# An antibody Fv against a Lachnospiraceae acyl carrier protein

Target, acyl carrier protein from Lachnospiraceae: MERNEVFEKMMEICKDVFDDDKLVVTEATTAADVEGWDSLTHLSLVNELEETFEVAFTLDEVTGSKNLGELLNALMKHIAEK

Starting Fv, numbered sequentially along each chain: VH: EVQLVESGGGLVKPGGSLKLSCTASGFTFSRYNMSWVRQTPEKRLEWVAFIKPGESSKYYPDTVKGRFTISRDNAENTLYLQMSSLKSEDTAIYYCARLTFDEEEYWGLGTTLTVSS VL: DIQMTQSPSSLSASLGGRVTITCKASQDVRYGLAWYQHKPGKGPRLLIHYITTLQPGIPSRFSGSGSGRDYSFSISNLEPEDVATYYCLQFLDGWSFGAGTKLELK

Computed backbone of the complex, before any changes:
């Protein structure tokens, strides 16, 4: 899958997880930019990505991704390894 | 100074209904996920409801699903828990809580529900 | 719902000592594991989330470890203020607390 296609799916997942159908995100978007995105709900985002793309993130990737772009980098790596 | 003040607890017969309220102050309520957590007489903690800022996304454990409804009024800084078909097992102290795991957690003092014949 | 089996139900230990509390999940909870402290008359306090991450202001004598279904929480150099009930919490799928462990000092 292409990076832009994966990111489009990630954006739709964010709208659902953060309960905002009008949410606009970019690769630079951080948790601070999104209402209701905290360490508790971050796990919901990660779990939904893992289920959708059939991948498993490491703890370091979960805790160390500073924005959606870094999380996307980790996701693309795992998708390529499948 | 974040404050969460619960109200609406009381004594109810099995099968009855009750609505709890929690008034929030000292933070931008509409930006936060909110929870109801209860402590049973046996000192067990149970997370009974969760709601996101968007007001439509709600989560419940199986023990209360279909009987309890969490809601919020962001304009009035108020969180609600509507409880119906109450059982003796629902007897507990009910806490309103702001839980993020990133910031200091805030809990109200709790309001007591007793379900007894 | 995921069940959390916490043991022991109570502990008694000496000042300056070390205790360990365990939780076993009914299924793999991965990194969705936290530990709470609860003292009478106060709200519960989060100590650790994501298995090992200490909350700000929590001393390093508190620690967590584990993976899969098996998790441990330890307190070293016990102090009088550590008298409390401790709970594990899984937050991977729903939110489930263990039954709690009451810690007392000898």
């Amino acid at each position: 899958m292409e990076r832009n296609e994966v990111f489009e799916k990630m954006m739709e997942i964010c709208k659902d997880v953060f309960d905002d159908d009008k949410l606009v995100v970019t690769e630079a978007t951080t948790a601070a930019d999104v209402e209701g995105w905290d360490s508790l709900t971050h796990l919901s985002l990660v779990n939904e990505l893992e289920e959708t793309f059939e991948v498993a993130f490491t703890l370091d990737e979960v805790t160390g991704s500073k924005n959606l772009g870094e999380l996307l980098n980790a996701l693309m790596k795992h998708i390529a390894e499948k | 100074e974040v404050q969460l003040v619960e109200s609406g607890g009381g004594l109810v017969k099995p099968g009855g209904s009750l609505k709890l309220s929690c008034t929030a102050s000292g933070f931008t309520f509409s930006r936060y996920n909110m929870s109801w957590v209860r402590q049973t007489p046996e000192k067990r903690l149970e997370w009974v409801a969760f709601i996101k800022p968007g007001e439509s996304s709600k989560y419940y454990p199986d023990t209360v699903k279909g009987r309890f409804t969490i809601s919020r009024d962001n304009a009035e800084n108020t969180l609600y828990l509507q409880m119906s078909s109450l059982k003796s097992e629902d007897t507990a102290i009910y806490y309103c809580a702001r839980l993020t795991f990133d910031e200091e957690e805030y809990w109200g003092l709790g309001t007591t529900l007793t379900v007894s014949s | 719902d995921i069940q959390m089996t916490q043991s022991p139900s109570s502990l008694s230990a000496s000042l300056g000592g070390r205790v360990t509390i365990t939780c076993k999940a009914s299924q793999d909870v991965r990194y969705g594991l936290a530990w709470y402290q609860h003292k009478p008359g106060k709200g519960p306090r989060l100590l650790i989330h994501y298995i090992t991450t200490l909350q700000p202001g929590i001393p390093s004598r508190f620690s967590g470890s584990g993976s899969g279904r098996d998790y441990s929480f330890s307190i070293s150099n016990l102090e009088p203020e550590d008298v409390a009930t401790y709970y594990c919490l899984q937050f991977l799928d729903g939110w489930s607390f263990g039954a709690g462990t009451k810690l007392e000092l000898k």

Every structure, and every gain, loss or tie reported here, is a computational estimate rather than a measurement.

## CDR-H3 and the light-chain loops

The first design, heavy-chain F101Y + light-chain T53L, is predicted to improve binding over the starting Fv. Heavy-chain Phe101 lay against target Leu40, whereas the tyrosine sits among target Ala31, Trp37, Asp38 and His42 and hydrogen-bonds to His42 and the Val62 backbone. A ring with a hydroxyl plausibly suits this partly polar site. Light-chain Leu53 reaches target Thr63, where the threonine had no lasting contact. Either mutation may contribute, and both are carried forward in the best design so far.

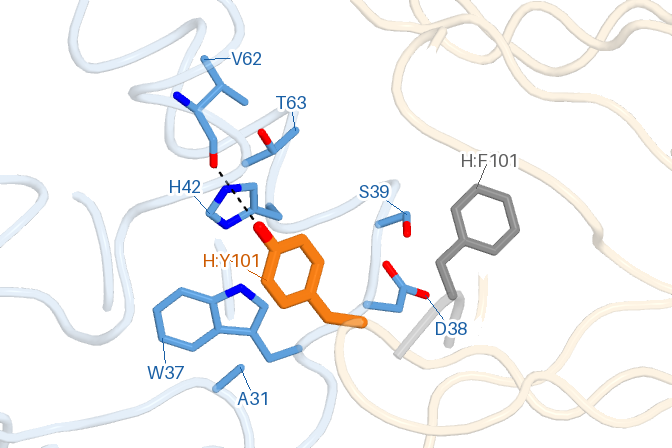
Heavy-chain F101Y near target Trp37, Asp38, His42 and Val62, with the old binder laid onto the new pose, the old side chain gray, the new one orange and target residues blue. In every panel, a dashed line is a polar contact in that particular model; only those that persist from model to model count as bonds in the text.

With light-chain F91K + L92D, predicted affinity is essentially unchanged. In CDR-L3, Phe91 rested against target Ser39, Leu40 and Leu43, and Leu92 against Leu43; their charged replacements only graze these residues. The contacts do not explain why this costs so little. The best design so far stands.

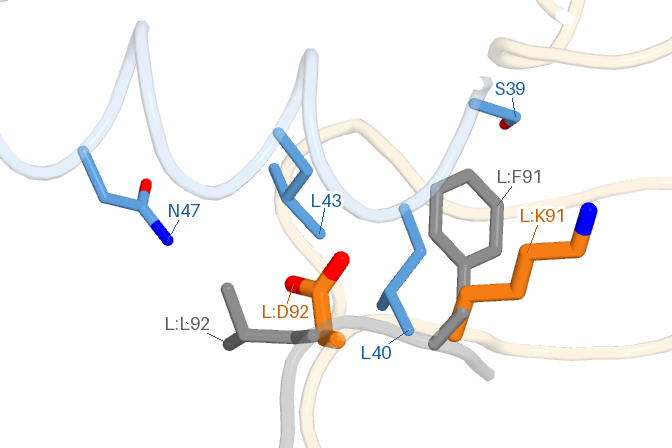
Light-chain F91K + L92D beside target Ser39, Leu40 and Leu43.

Heavy-chain P53R + L99R + Y101Q + light-chain Y31R comes out far behind in the prediction. Heavy-chain Arg53 adds a salt bridge to target Glu35, and Arg99 stays against Asp38, but Gln101 loses Ala31, Trp37 and the tyrosine's hydrogen bonds. Light-chain Arg31 pairs with target Glu50 and Asn47 while giving up Val46 and Leu59. Although the target is acidic, new charge pairs apparently cannot make up for the lost aromatic surfaces.

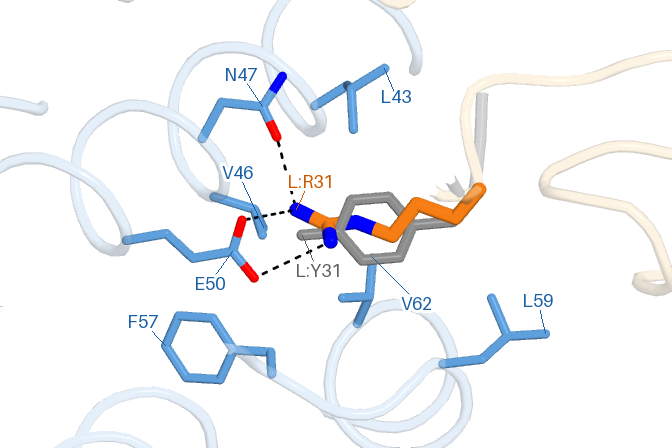
Light-chain Y31R among target Leu43, Val46, Asn47, Glu50, Leu59 and Val62.

Light-chain Y31N + I51P is predicted to impair binding. Tyr31, in CDR-L1, covered target Leu43, Val46, Leu59 and Val62 while hydrogen-bonding to Glu50; the shorter asparagine retains only Leu59. Pro51 in CDR-L2 also has little of the isoleucine's contact with Leu59. Both mutations uncover the same hydrophobic patch, a likely source of the decrease.

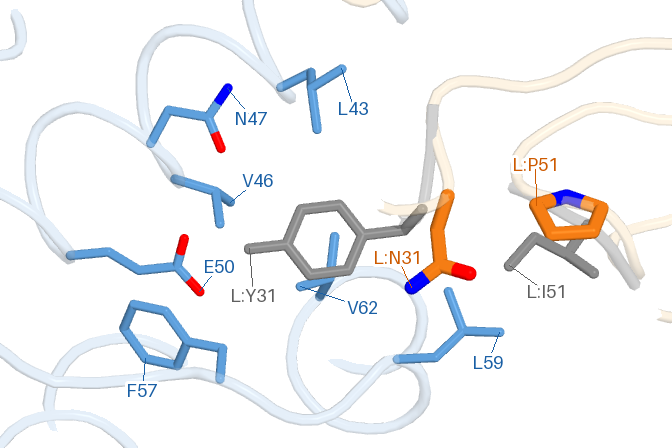
Light-chain Y31N + I51P near target Leu43, Val46, Glu50, Leu59 and Val62.

Predicted affinity decreases sharply with heavy-chain N33S + L99P + Y101T + D102K. Ser33 keeps a hydrogen bond to target Asp38 but loses Gly36, and Pro99 still meets Asp38. Thr101 contacts only Asp38, while Lys102 gains a bond to the target Ser65 backbone. Heavy-chain Thr100 also loses its backbone pairing with target Ser39, so the cost may combine the missing ring with a disturbed CDR-H3.

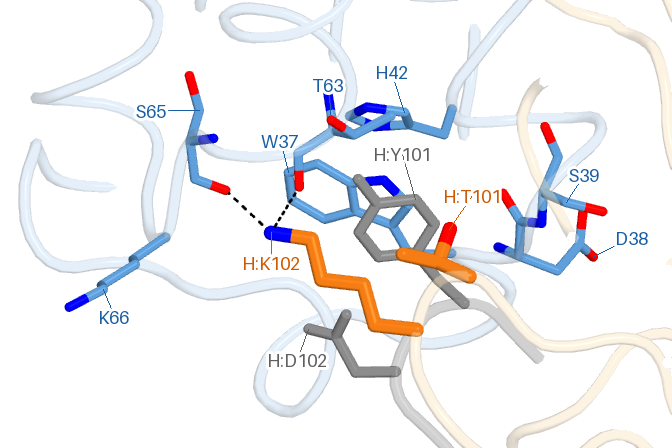
Heavy-chain Y101T + D102K with target Trp37, Asp38, Ser39, His42 and Ser65.

Light-chain L53Y + L92P falls behind the best design so far in the prediction. Tyr53 meets target Thr63 and Pro92 meets Leu43, as the leucines did. Light-chain Tyr50 loses a hydrogen bond to the target Leu43 backbone, but the contacts otherwise offer little explanation.

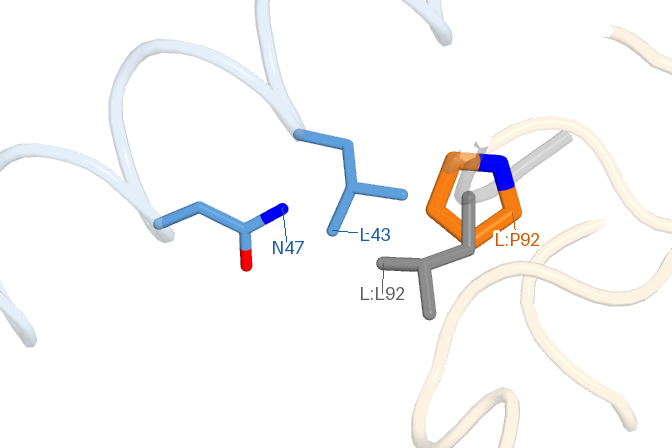
Light-chain L92P beside target Leu43 and Asn47.

## CDR-H2 and the acidic loops

For heavy-chain P53A + light-chain W95Y, predicted affinity decreases. Heavy-chain Pro53 rested on target Glu35 and Gly36, which the alanine scarcely reaches. Light-chain Tyr95 engages target Leu40 more than the tryptophan did, yet light-chain Tyr50 again loses its bond to the Leu43 backbone. Neither mutation can be singled out, and neither is retained.

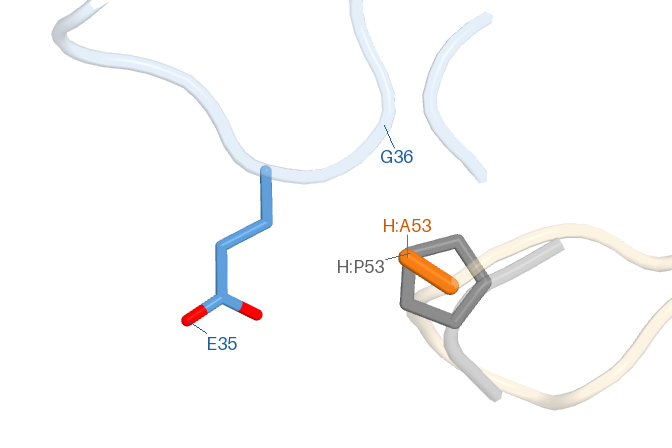
Heavy-chain P53A next to target Glu35 and Gly36.

Heavy-chain P53A + G54H + E55K + L99Q comes out ahead in the prediction and becomes the best design so far. Ala53 again makes little contact, and Gln99 touches target Asp38 as the leucine did. Gly54 and Glu55 had no stable partners, but His54 now lies against target Asp19 and Asp20 and hydrogen-bonds to Glu35, while Lys55 meets Asp19 and forms a salt bridge with Asp21. Placing a hydrogen-bond donor and a positive charge among these carboxylates, while removing a negative charge, probably accounts for the gain.

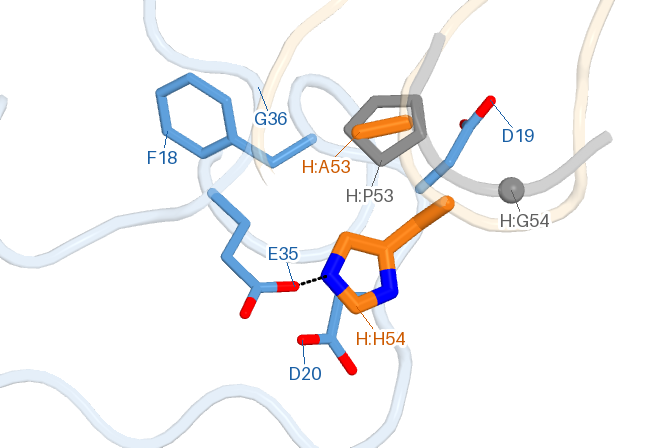
Heavy-chain G54H + P53A near target Asp19, Asp20, Glu35 and Gly36.

Heavy-chain K55N + light-chain L53Y is predicted to impair binding. The shorter, neutral Asn55 cannot form the salt bridge to target Asp21 and only skims Asp19, and heavy-chain His54 loses its bond to Glu35. This supports a role for the lysine, although light-chain Tyr53, still against target Thr63, has appeared in another unfavorable design and may share the cost.

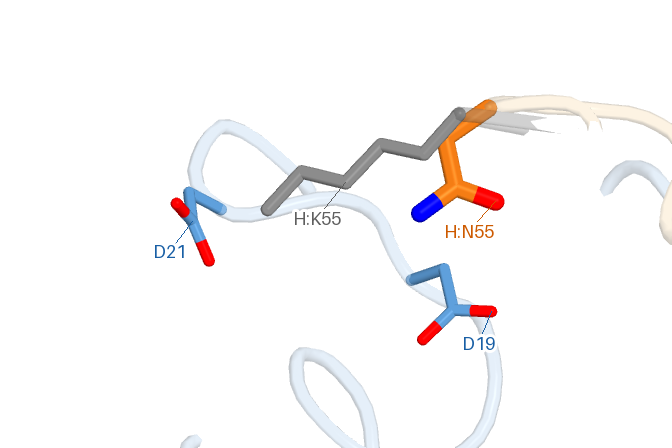
Heavy-chain K55N beside target Asp19 and Asp21.

## The helical face from Ser39 to Thr63

A large decrease in predicted affinity follows heavy-chain K52R + D102Q + light-chain R30H + Y50E. Light-chain Tyr50 touched target Ser39, His42, Leu43, Val62 and Thr63, with hydrogen bonds to the Ser39 and Leu43 backbones; glutamate keeps only Thr63 and brings negative charge to an acidic protein. Light-chain His30 loses the salt bridge to target Glu50, and heavy-chain Arg52 the one to Asp19. A new bond from heavy-chain Gln102 to the target Thr63 backbone appears insufficient to compensate.

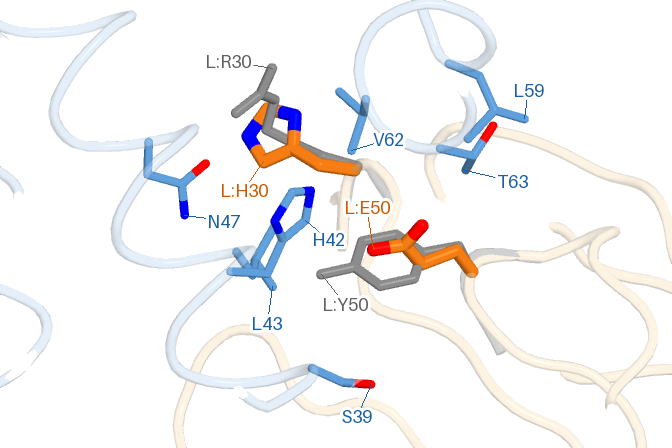
Light-chain Y50E + R30H with target Ser39, His42, Leu43, Asn47, Val62 and Thr63.

Light-chain R30S + Y31L comes out behind in the prediction. Ser30 gives up the salt bridge to target Glu50. Leu31 keeps target Leu59 and Val62, but loses Leu43, Val46 and the hydrogen bonds to Glu50 and the Phe57 backbone, suggesting that hydrophobicity alone does not replace tyrosine. Heavy-chain polar contacts with target Glu35 and Asp21 also disappear.

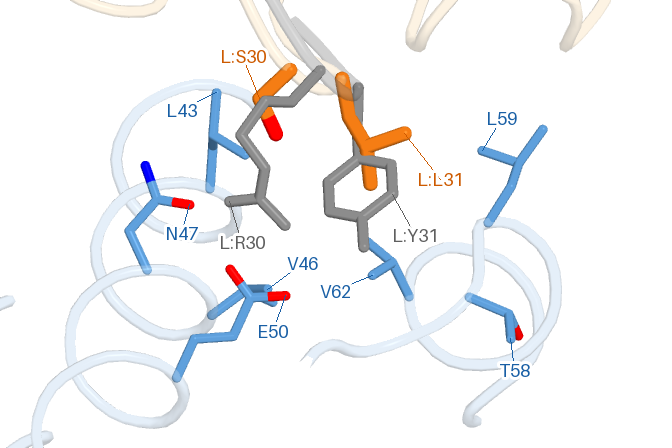
Light-chain Y31L + R30S near target Leu43, Val46, Glu50, Leu59 and Val62.

Predicted affinity increases with heavy-chain T100S + light-chain W95Q, and both mutations join the best design so far. Heavy-chain Ser100 preserves the threonine's hydrogen bonds to target Ser39, which use the binder's backbone and so need no particular side chain. Light-chain Gln95 settles against target Leu40, which the tryptophan hardly reached. Smaller side chains may fit more easily here, but the contacts explain the gain only weakly.

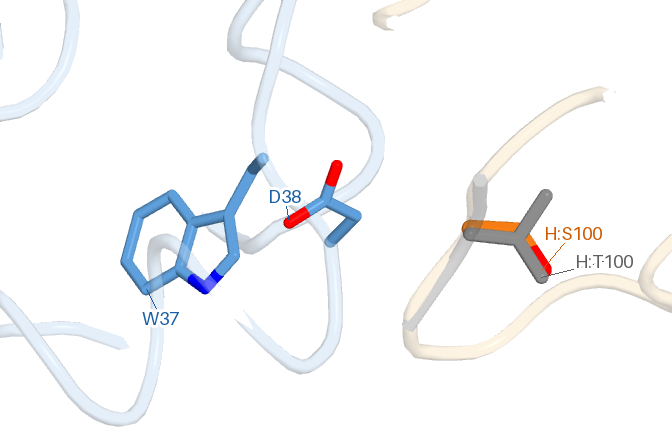
Heavy-chain T100S beside target Trp37 and Asp38.

Light-chain Y31T + F91L is predicted to impair binding. Thr31 keeps only target Leu59 and none of the tyrosine's hydrogen bonds, while Leu91 retains Leu40 and Leu43 but loses Ser39. Since Phe91 was replaced earlier without a net penalty, position 31 is the likelier cause.

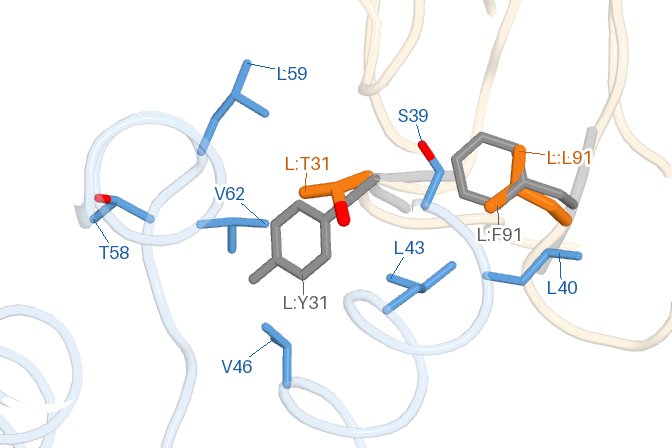
Light-chain Y31T + F91L among target Ser39, Leu40, Leu43, Val46, Leu59 and Val62.

The prediction puts heavy-chain Y101T + light-chain Q95Y far behind. Heavy-chain Thr101 bonds to the target Asp38 and Ser39 backbones but leaves Ala31, Trp37 and His42, and neighboring Ser100 loses its bonds to Ser39. Light-chain Tyr95 touches target Leu40 as the glutamine did. Every design lacking a ring at heavy-chain 101 drops steeply, which suggests that the ring anchors CDR-H3.

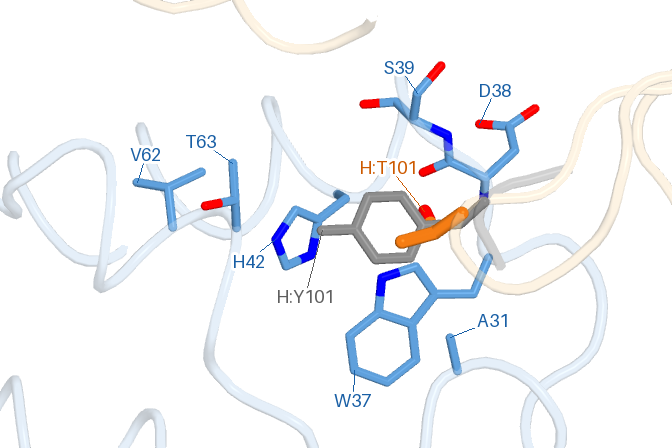
Heavy-chain Y101T with target Ala31, Trp37, Asp38, Ser39 and His42.

With heavy-chain D102G + light-chain F91W, predicted affinity decreases. Heavy-chain Asp102 only brushed target Ala31, and the glycine has no lasting contact. Light-chain Trp91 keeps the phenylalanine's partners and adds a bond to the target Ser39 backbone, but light-chain Leu92 and Gln95 lose target Leu43 and Leu40. The larger ring may displace its neighbors, or the glycine may loosen CDR-H3.

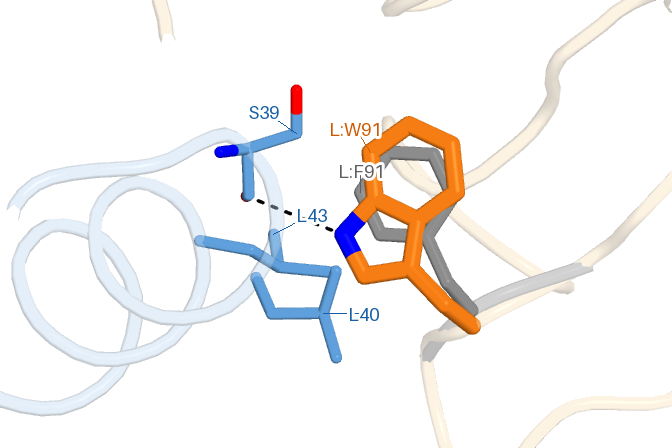
Light-chain F91W against target Ser39, Leu40 and Leu43.

## The complete interface

The best design overall carries heavy-chain P53A + G54H + E55K + L99Q + T100S + F101Y and light-chain T53L + W95Q. It comes out far ahead of the starting Fv in the prediction, with a confidently modelled interface.

Its sequence is: VH: EVQLVESGGGLVKPGGSLKLSCTASGFTFSRYNMSWVRQTPEKRLEWVAFIKAHKSSKYYPDTVKGRFTISRDNAENTLYLQMSSLKSEDTAIYYCARQSYDEEEYWGLGTTLTVSS VL: DIQMTQSPSSLSASLGGRVTITCKASQDVRYGLAWYQHKPGKGPRLLIHYITLLQPGIPSRFSGSGSGRDYSFSISNLEPEDVATYYCLQFLDGQSFGAGTKLELK

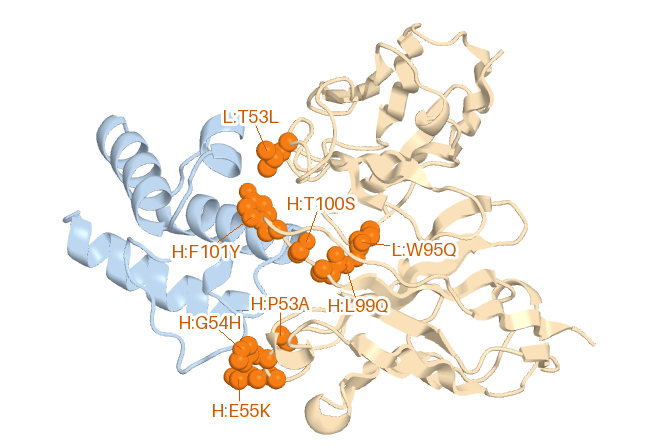
The whole final complex, with the target pale blue, the binder pale orange and side chains that differ from the start as orange spheres.

Because mutations were always combined, the preferences of single positions remain inferences. The predictions favor tyrosines that provide both a broad surface and hydrogen bonds: heavy-chain Tyr101 by target Trp37, Asp38 and His42, light-chain Tyr31 between the Leu43, Val46, Leu59 and Val62 patch and Glu50, and light-chain Tyr50 by Ser39, His42 and Leu43.

Around these, they favor basic or hydrogen-bonding side chains that reach the target's carboxylates: heavy-chain Lys52, His54 and Lys55 at Asp19, Glu35 and Asp21, and light-chain Arg30 at Glu50. Heavy-chain Arg31 and Asn33, which contact target Glu35, Gly36 and Asp38, also remain, as does the backbone pairing of heavy-chain position 100 with target Ser39. The best design uses leucine at light-chain 53 and glutamine at light-chain 95, and designs with tyrosine at either fall behind. Above all, the predictions argue against trading the tyrosines at heavy-chain 101 or light-chain 31 and 50 for smaller or charged residues, even when the exchange brings a new hydrogen bond or salt bridge.